# An antibody against a ferredoxin-like protein

How does a binder grip a surface that mixes flexible positive charges, exposed backbone and small greasy patches? Each charge or polar group it buries gives up water and needs a partner in return, and each hydrophobic side chain has to fit the space available. That is the problem posed by this site on a ferredoxin-like protein from Alphaproteobacteria. All structures and binding outcomes here are computed, and none has been measured.

The target sequence, possibly one domain of the protein: MTGLYQIRVVGGGEFTCGGDERVLLAMERCGAGDIGVGCRGGGCGICRVKVVEGDYRTGKMSAAKVSDSDLQAGYALACRLFPAGNLVIAVE

The starting antibody Fv: VH: EVQLVQSGAEVKKPGESLRISCKGSGYTSTSYDIEWVRQMPGKGLEWMGDIDPDSGGTTYSPSFQGHVTISADKSISTAYLQWSSLKASDTAMYYCARSPGVELTDVRYWGQGTLVTVSS VL: DIVMTQTPLSLPVTPGEPASISCKSSQSLYLSYDGKNYLTWYLQKPGQSPQLLIYWASNRASGVPDRFSGSGSGTDFTLKISRVEAEDVGVYYCQNDLDLPSTFGQGTKLEIK

Co-folded model of the target and the binder:
Amino acid sequence: MTGLYQIRVVGGGEFTCGGDERVLLAMERCGAGDIGVGCRGGGCGICRVKVVEGDYRTGKMSAAKVSDSDLQAGYALACRLFPAGNLVIAVE
Amino acid sequence: EVQLVQSGAEVKKPGESLRISCKGSGYTSTSYDIEWVRQMPGKGLEWMGDIDPDSGGTTYSPSFQGHVTISADKSISTAYLQWSSLKASDTAMYYCARSPGVELTDVRYWGQGTLVTVSS
Amino acid sequence: DIVMTQTPLSLPVTPGEPASISCKSSQSLYLSYDGKNYLTWYLQKPGQSPQLLIYWASNRASGVPDRFSGSGSGTDFTLKISRVEAEDVGVYYCQNDLDLPSTFGQGTKLEIK
Repeated sequence: MTGLYQIRVVGGGEFTCGGDERVLLAMERCGAGDIGVGCRGGGCGICRVKVVEGDYRTGKMSAAKVSDSDLQAGYALACRLFPAGNLVIAVE
Repeated sequence: EVQLVQSGAEVKKPGESLRISCKGSGYTSTSYDIEWVRQMPGKGLEWMGDIDPDSGGTTYSPSFQGHVTISADKSISTAYLQWSSLKASDTAMYYCARSPGVELTDVRYWGQGTLVTVSS
Repeated sequence: DIVMTQTPLSLPVTPGEPASISCKSSQSLYLSYDGKNYLTWYLQKPGQSPQLLIYWASNRASGVPDRFSGSGSGTDFTLKISRVEAEDVGVYYCQNDLDLPSTFGQGTKLEIK
């Protein structure tokens, strides 16, 4: 059993996400729509967010869409983003 | 124990369609991408593409984009590789692999391979 | 696409002697975010699926003998076998695990001479 965490979008809504669930898919399951939906595979960059607060993990993502420096600044693709605690994210 | 079991060897003629499968067990199938790798007779390994079985999202190597279709059915933990019209040059061993996960100890696991032979 | 180049492509070795295989990538595989080099080594023994040897450039996979070691960073990586045994014959591959497509090197065939 993985934890269930709260995801808050800056200037937007909230939804819940499991620790082994992609944030983008959790948004869709909960009926929220604050994050853009694209390829869902980590390649297109449409679901790009900045994690402002909280612990997380990511799956493989295109380096062209999320560079090494972007990762250090907290950027990720929500379709490859897994929470490890409650998150605050921004859609920029 | 993590296992990837692929469908059996295929002998086909040019122009025929084919779908081969890769069934995963011993892990949460929606948590890991499934990759397909081609090995032509006597040649090296070629990464073809992958699929996130939870989202359905795919990525293809440029060499294979438009030539094969990768799909998955998460309800039965199975990924597929499909051709609509086989060519003799598609003769190869095809492996599926479970991509490394996000855990420090997650590693790639490989299926046993499916030999596809396409000849007139 | 990241191009992976292995040398040598053929490596005849006397049992008990060391072997060294080079893998060079066209782009850095180092990710400063987590401090890891996303380079993986495999052995494909005759008639078998590839088996994992080394992940993150230097970490031995479970069950891999300690005579196998990986080193390197950035674009230059090396797999070493301190004392080659008969069971080590096969084709060795490096793989880019940083970006898609996750390309392989051409392979290095290790043979007993």

Heavy-chain residues carry the prefix H: and light-chain residues L:, numbered sequentially along each chain. Residues without a prefix belong to the target.

At the start, H:D33, H:D52 and H:D54 face the target's loop arginines R22 and R80. CDR-L3 lies along the loop from K60 to A63, CDR-L1 meets the helix bearing D68, L71 and Q72, and CDR-H3 reaches the strand at R57 and T58. Each trial modifies the current lead, initially this design, and is compared with it.

## The first CDR loops and CDR-H2

Trial 1. Is predicted binding preserved, improved or reduced following H:Y32R + L:Y30E?

Prediction: greatly reduced. H:Y32 in CDR-H1 only grazes R22, and L:Y30 in CDR-L1 only grazes D68. After the swaps, no reliable complex emerges. Each puts a charge near a target residue of the same sign, so repulsion is plausible, as is lost support for the loops. We cannot tell which swap matters more.

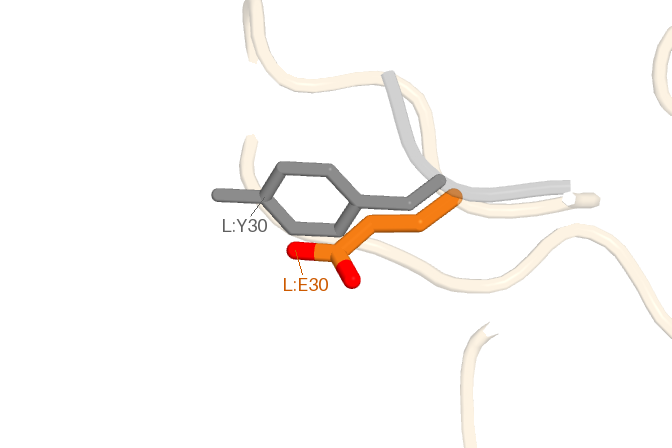
Close-up of L:Y30E, with the old side chain gray and the new one orange; target residues, blue in these views, are too distant to be drawn here. Here and below, any dashes link polar atoms that lie close in one sampled model; the discussion ignores those that don't recur across predictions.

Trial 2. If the binder carried L:S32K, would its modelled binding get stronger?

Prediction: no, it would stay about the same. L:S32 in CDR-L1 hydrogen-bonds to D68 and Q72. A lysine might seem a natural partner for D68, yet it makes no lasting target contact, and the binder docks differently. With the pose changed, the tie says little about what the serine contributes. The starting design remains the current lead.

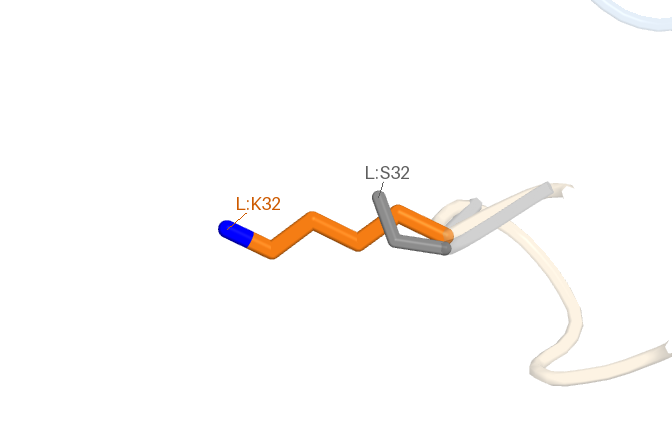
Close-up of L:S32K, with the old binder laid onto the new pose and no target residue near enough to draw.

Trial 3. After H:G57V, is the binder expected to hold the target more or less avidly?

Prediction: less avidly, it seems. H:G57 in CDR-H2 brushes the target loop at C39, R40 and G41, and the valine variant has no dependable pose. Glycine takes little room and allows backbone angles that a branched residue resists, so valine may crowd the target or distort its own loop.

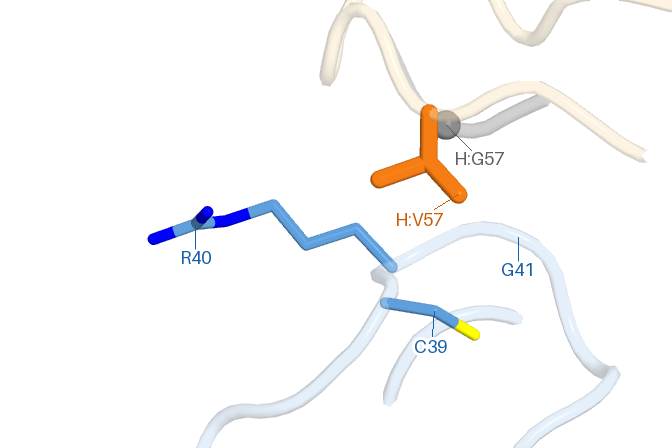
H:G57V laid onto the earlier pose, beside target C39, R40 and G41.

## The light chain beside D68

Trial 4. How would computed binding shift if the binder took on L:L31N?

Prediction: it would likely weaken. L:L31 in CDR-L1 rests against D68 and L71 on the helix, while the asparagine variant cannot be placed with confidence. Asparagine is shorter and polar, and probably fails to reproduce leucine's fit against this surface.

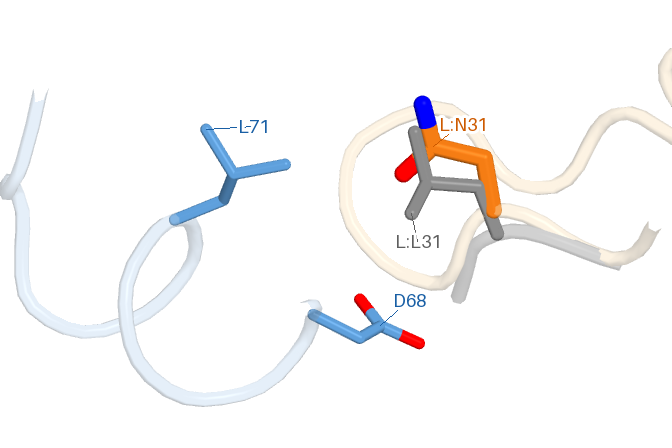
L:L31N laid onto the earlier pose, with target D68 and L71.

Trial 5. Is the L:L98V + L:D99Y variant a stronger predicted binder than the current lead?

Prediction: no, about equivalent. In CDR-L3, L:L98 skims K60, and the valine skims K60 and M61. L:D99 lies against A63 and hydrogen-bonds to its backbone; the tyrosine keeps the packing but bonds to the backbone of D68.

Elsewhere, H:E35 gains a salt bridge with K60, H:D52 settles against R22, and H:T59 bonds to the G41 backbone. Meanwhile L:Y33 loses its backbone hydrogen bond to D68 and its packing with Q72. Gains and losses may cancel, and neither swap is kept.

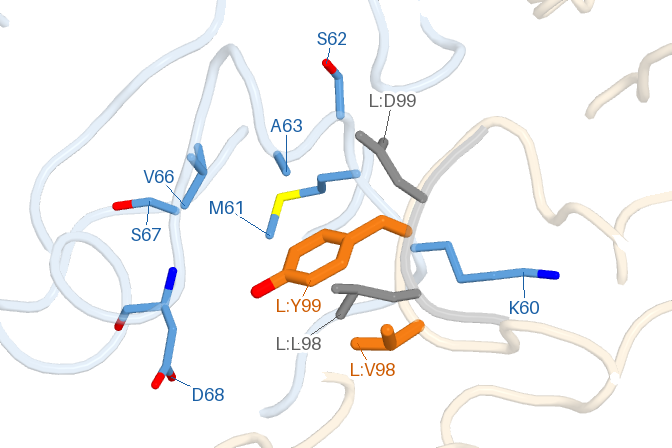
L:L98V + L:D99Y, with target K60, M61, S62, A63, V66, S67 and D68.

Trial 6. Does L:Y30F preserve, improve or reduce predicted binding?

Prediction: it preserves it. Either ring only just reaches D68, and the other change is that H:D52 now leans on R22. The hydroxyl appears dispensable. If this position contributed to the drop in trial 1, the lost ring or added charge is the likelier cause. The current lead keeps its tyrosine.

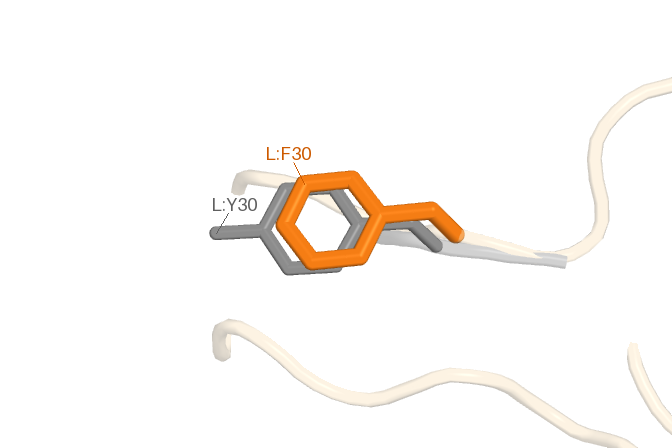
Close-up of L:Y30F, with no target residue close enough to be shown.

Trial 7. If the binder carried L:L31I, would we expect stronger binding?

Prediction: no, it would weaken instead. Leucine's packing against D68 and L71 again gives way to an uncertain pose. Isoleucine is the same size and similarly greasy, but it branches closer to the backbone. Taken with the asparagine result, this suggests that the position depends on leucine's shape, and that hydrophobicity alone is insufficient.

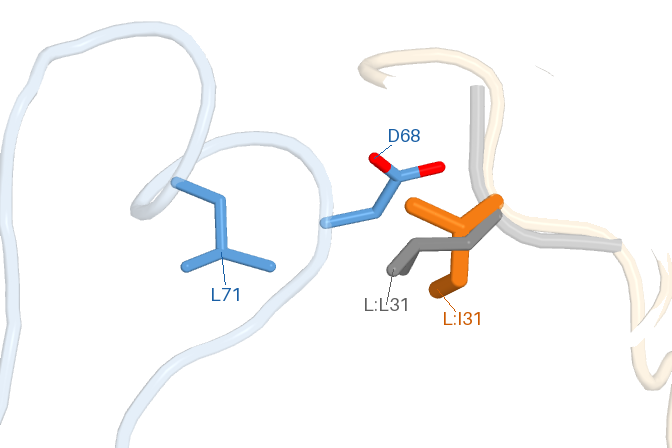
L:L31I laid onto the earlier pose, next to target D68 and L71.

## The loops bearing R22, K60 and R80

Trial 8. After H:D33G + H:S55N, does the modelled binder hold on more or less avidly?

Prediction: much less avidly, it seems. H:D33 in CDR-H1 forms a salt bridge with R80. H:S55 in CDR-H2 nestles against L25 and R40 and hydrogen-bonds to the R40 backbone. The variant finds no convincing pose. Glycine removes a charge partner for R80, and asparagine may be too large for the serine's niche; either could be responsible.

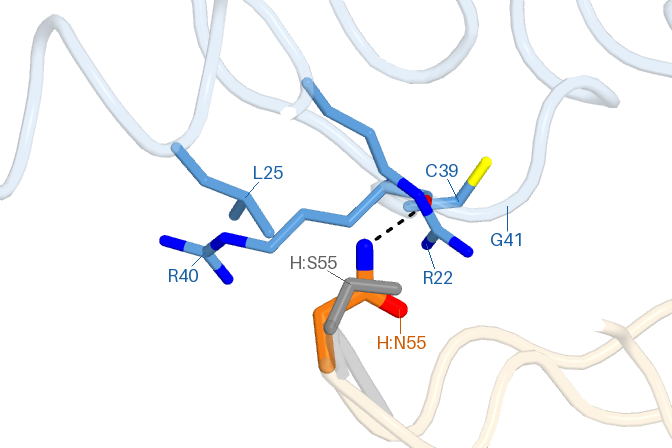
H:S55N, with target R22, L25, C39, R40 and G41.

Trial 9. How would predicted binding shift with L:D99G?

Prediction: it would probably strengthen. The aspartate's contacts with A63 disappear, the glycine hardly reaches M61, and L:S102 loses its hydrogen bond to K60. However, the neighboring L:L100 now packs against M61 and pairs with it backbone to backbone.

Glycine's flexibility may let CDR-L3 settle closer to the target loop. The tyrosine in trial 5 also removed the charge, without a gain, although it came with another swap. The glycine variant becomes the current lead.

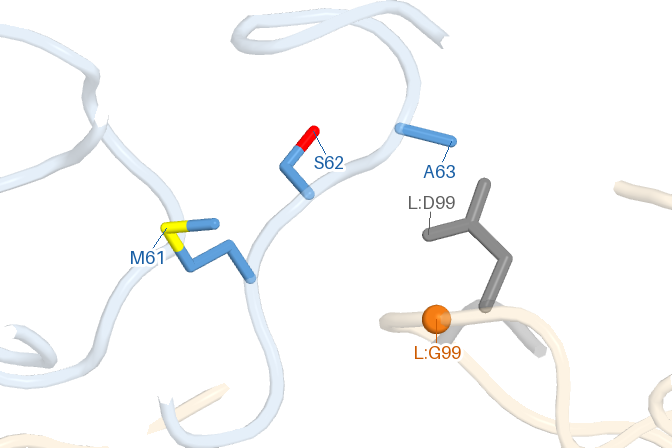
L:D99G, with target M61, S62 and A63.

Trial 10. Is the H:D33Y + H:D54W variant expected to bind more strongly than the current lead?

Prediction: no, far more weakly. H:D33 pairs with R80, while H:D54 in CDR-H2 lies against R22 and forms a salt bridge with it. With the aromatics, no trustworthy pose remains. Rings can stack on arginine, but here they probably cost charge pairing and add bulk that is hard to house. Their separate effects are unknown.

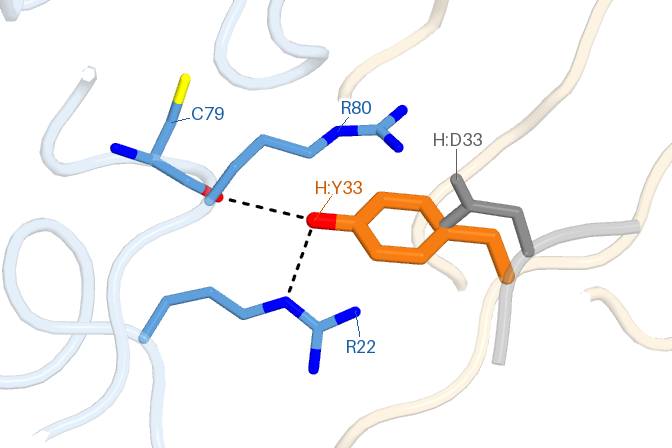
H:D33Y, with target R22, C79 and R80.

Trial 11. Is computed binding preserved, improved or reduced following H:D50Q?

Prediction: improved. H:D50 in CDR-H2 has no stable target contact. The glutamine just reaches R80, and H:T59 gains a hydrogen bond to the G41 backbone. An aspartate without a partner may be costly to bury, whereas glutamine is neutral, longer and still able to hydrogen-bond. Even facing a basic site, an acid need not help. H:D50Q joins the current lead.

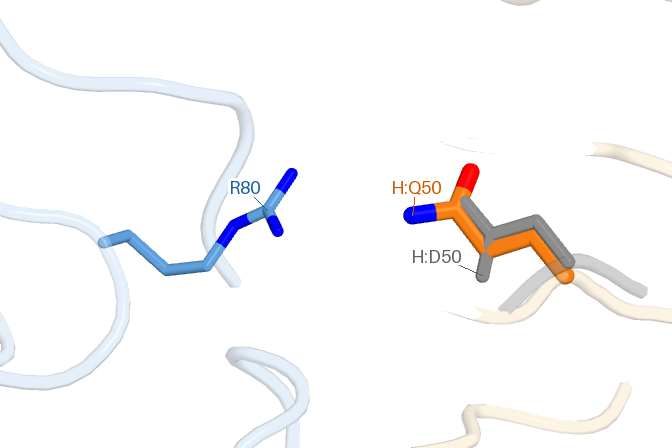
H:D50Q, with target R80.

Trial 12. If the binder carried H:D52N + H:S99D, would its predicted binding get stronger?

Prediction: no, it would weaken sharply. H:D52 in CDR-H2 forms salt bridges with R22 and R80, while asparagine only hydrogen-bonds to R22 and rests against it. H:D54 also loses its bridge to R22, though H:D33 picks one up.

In CDR-H3, H:S99 has no firm contact, and its replacement gains a salt bridge with K60. That new pair may be poor compensation for disturbing the arginine network, or the added acid may itself be costly. The trial cannot separate these possibilities.

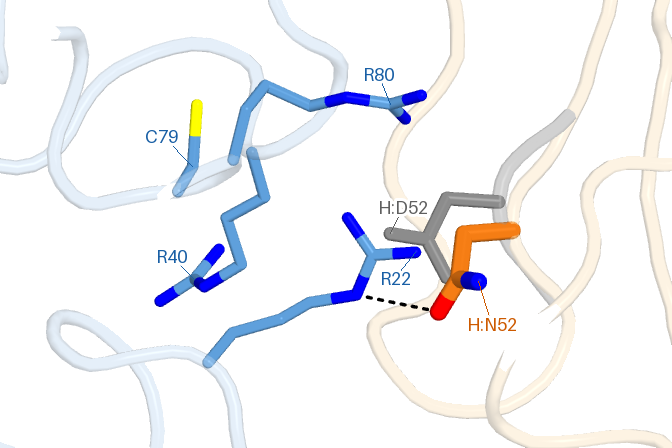
H:D52N, with target R22, R40, C79 and R80.

## The helix, the strands and the loop between them

Trial 13. After L:Y33I, is the binder predicted to hold the target more or less avidly?

Prediction: apparently neither; binding looks unchanged. L:Y33 in CDR-L1 packs against L71 and Q72 and makes a backbone hydrogen bond to D68. Isoleucine retains only the L71 contact, which suggests that modest hydrophobic cover suffices here. The swap is not carried forward.

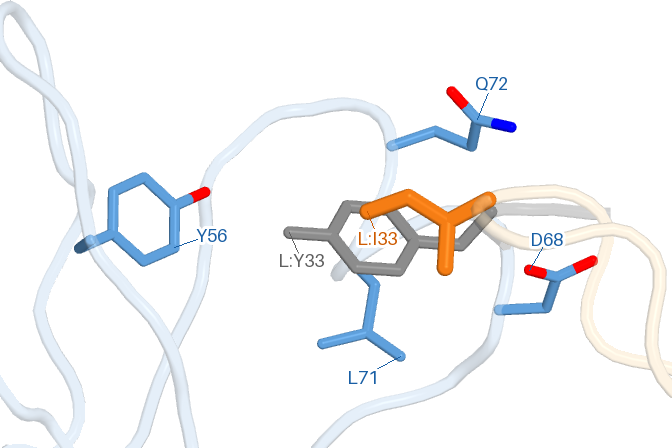
L:Y33I, with target Y56, D68, L71 and Q72.

Trial 14. How would modelled binding shift if the binder took on H:T30I + H:G101L?

Prediction: it would probably strengthen. In CDR-H1, the backbone hydrogen bond between H:T30 and R22 is lost, and isoleucine finds no regular partner. In CDR-H3, H:G101 has no steady contact, but leucine packs against R80 and F82. Covering the F82 ring and the arginine's aliphatic stem is a plausible source of the gain, though neither swap is tested alone. Both enter the current lead.

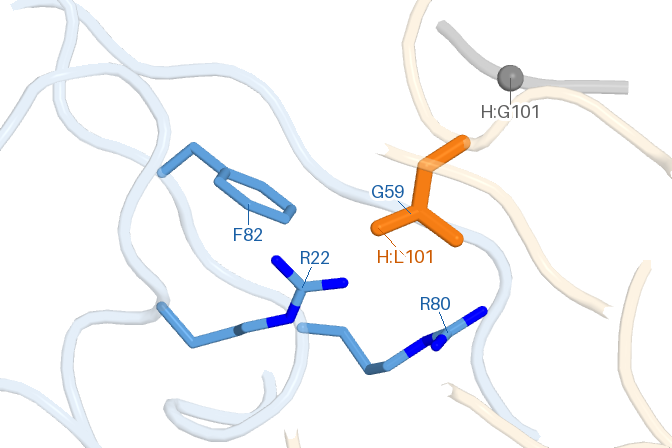
H:G101L, with target R22, G59, R80 and F82.

Trial 15. Is the H:V102F + L:Y38R variant a stronger predicted binder than the current lead?

Prediction: yes, stronger. By now H:V102 in CDR-H3 packs only against F82, and phenylalanine spans R57, T58 and F82. Neither tyrosine nor arginine at L:38 in CDR-L1 holds a target contact. H:S99 gains a hydrogen bond to K60 and L:L100 a backbone pairing with A63, while H:S55 stops packing against R40.

A broad ring plausibly suits these strands, but an indirect contribution from the arginine cannot be excluded. Both swaps are kept.

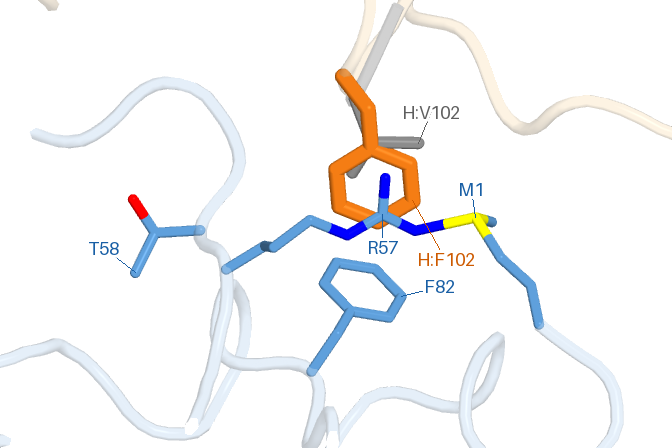
H:V102F, with target M1, R57, T58 and F82.

Trial 16. Is predicted binding preserved, improved or reduced following H:D33N + L:L100M?

Prediction: greatly reduced. H:D33 lies against K60 and forms a salt bridge with R80; asparagine offers only a hydrogen bond to R80. Methionine keeps L:L100's packing with K60 and M61 and adds G42, but loses the backbone pairing with M61 and A63.

K60 also loses its salt bridge with H:E35 and its hydrogen bonds with H:Q50 and H:S99. New bonds from H:Q50 to R80 and the G41 backbone, and between the H:L101 and K60 backbones, apparently do not compensate. Either swap could drive this rearrangement.

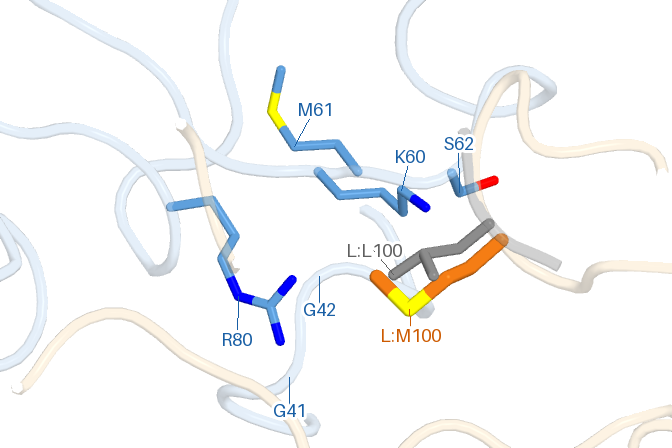
L:L100M, with target G41, G42, K60, M61, S62 and R80.

## The whole interface

The best design is the one from trial 15, carrying H:T30I + H:D50Q + H:G101L + H:V102F + L:Y38R + L:D99G. It is predicted to bind far better than the start, with a confidently modelled interface.

Its sequence: VH: EVQLVQSGAEVKKPGESLRISCKGSGYTSISYDIEWVRQMPGKGLEWMGQIDPDSGGTTYSPSFQGHVTISADKSISTAYLQWSSLKASDTAMYYCARSPLFELTDVRYWGQGTLVTVSS VL: DIVMTQTPLSLPVTPGEPASISCKSSQSLYLSYDGKNRLTWYLQKPGQSPQLLIYWASNRASGVPDRFSGSGSGTDFTLKISRVEAEDVGVYYCQNDLGLPSTFGQGTKLEIK

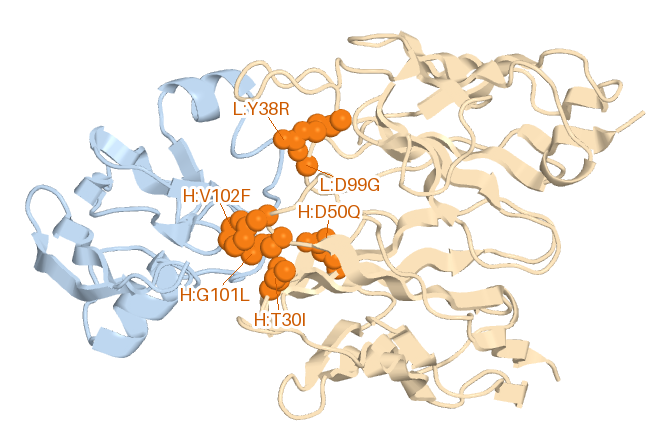
The whole final complex, with the target pale blue, the binder pale orange and the side chains that differ from the start as orange spheres.

So what does this target want? The predictions favor acids at H:33, H:52 and H:54, paired with R22 and R80. Every variant that removes one fares far worse, though each also carries a second swap. Around K60 they favor one acid, H:E35, supported by neutral hydrogen-bonding partners, H:Q50 and H:S99.

Against the target's loops, they favor small residues at H:55 and H:57, and glycine at L:99 beside L:L100, whose backbone pairs with M61 and A63. For packing, they favor leucine specifically at L:31, and probably large hydrophobic side chains at H:101 and H:102 over F82, R57 and T58. L:30 accepts either ring tried, and L:33 tolerates a smaller hydrophobic residue.

The predictions argue against neutralizing the arginines' partners, keeping an unpaired acid at H:50, placing like charges near R22 or D68, and adding bulk beside the loop from C39 to G41.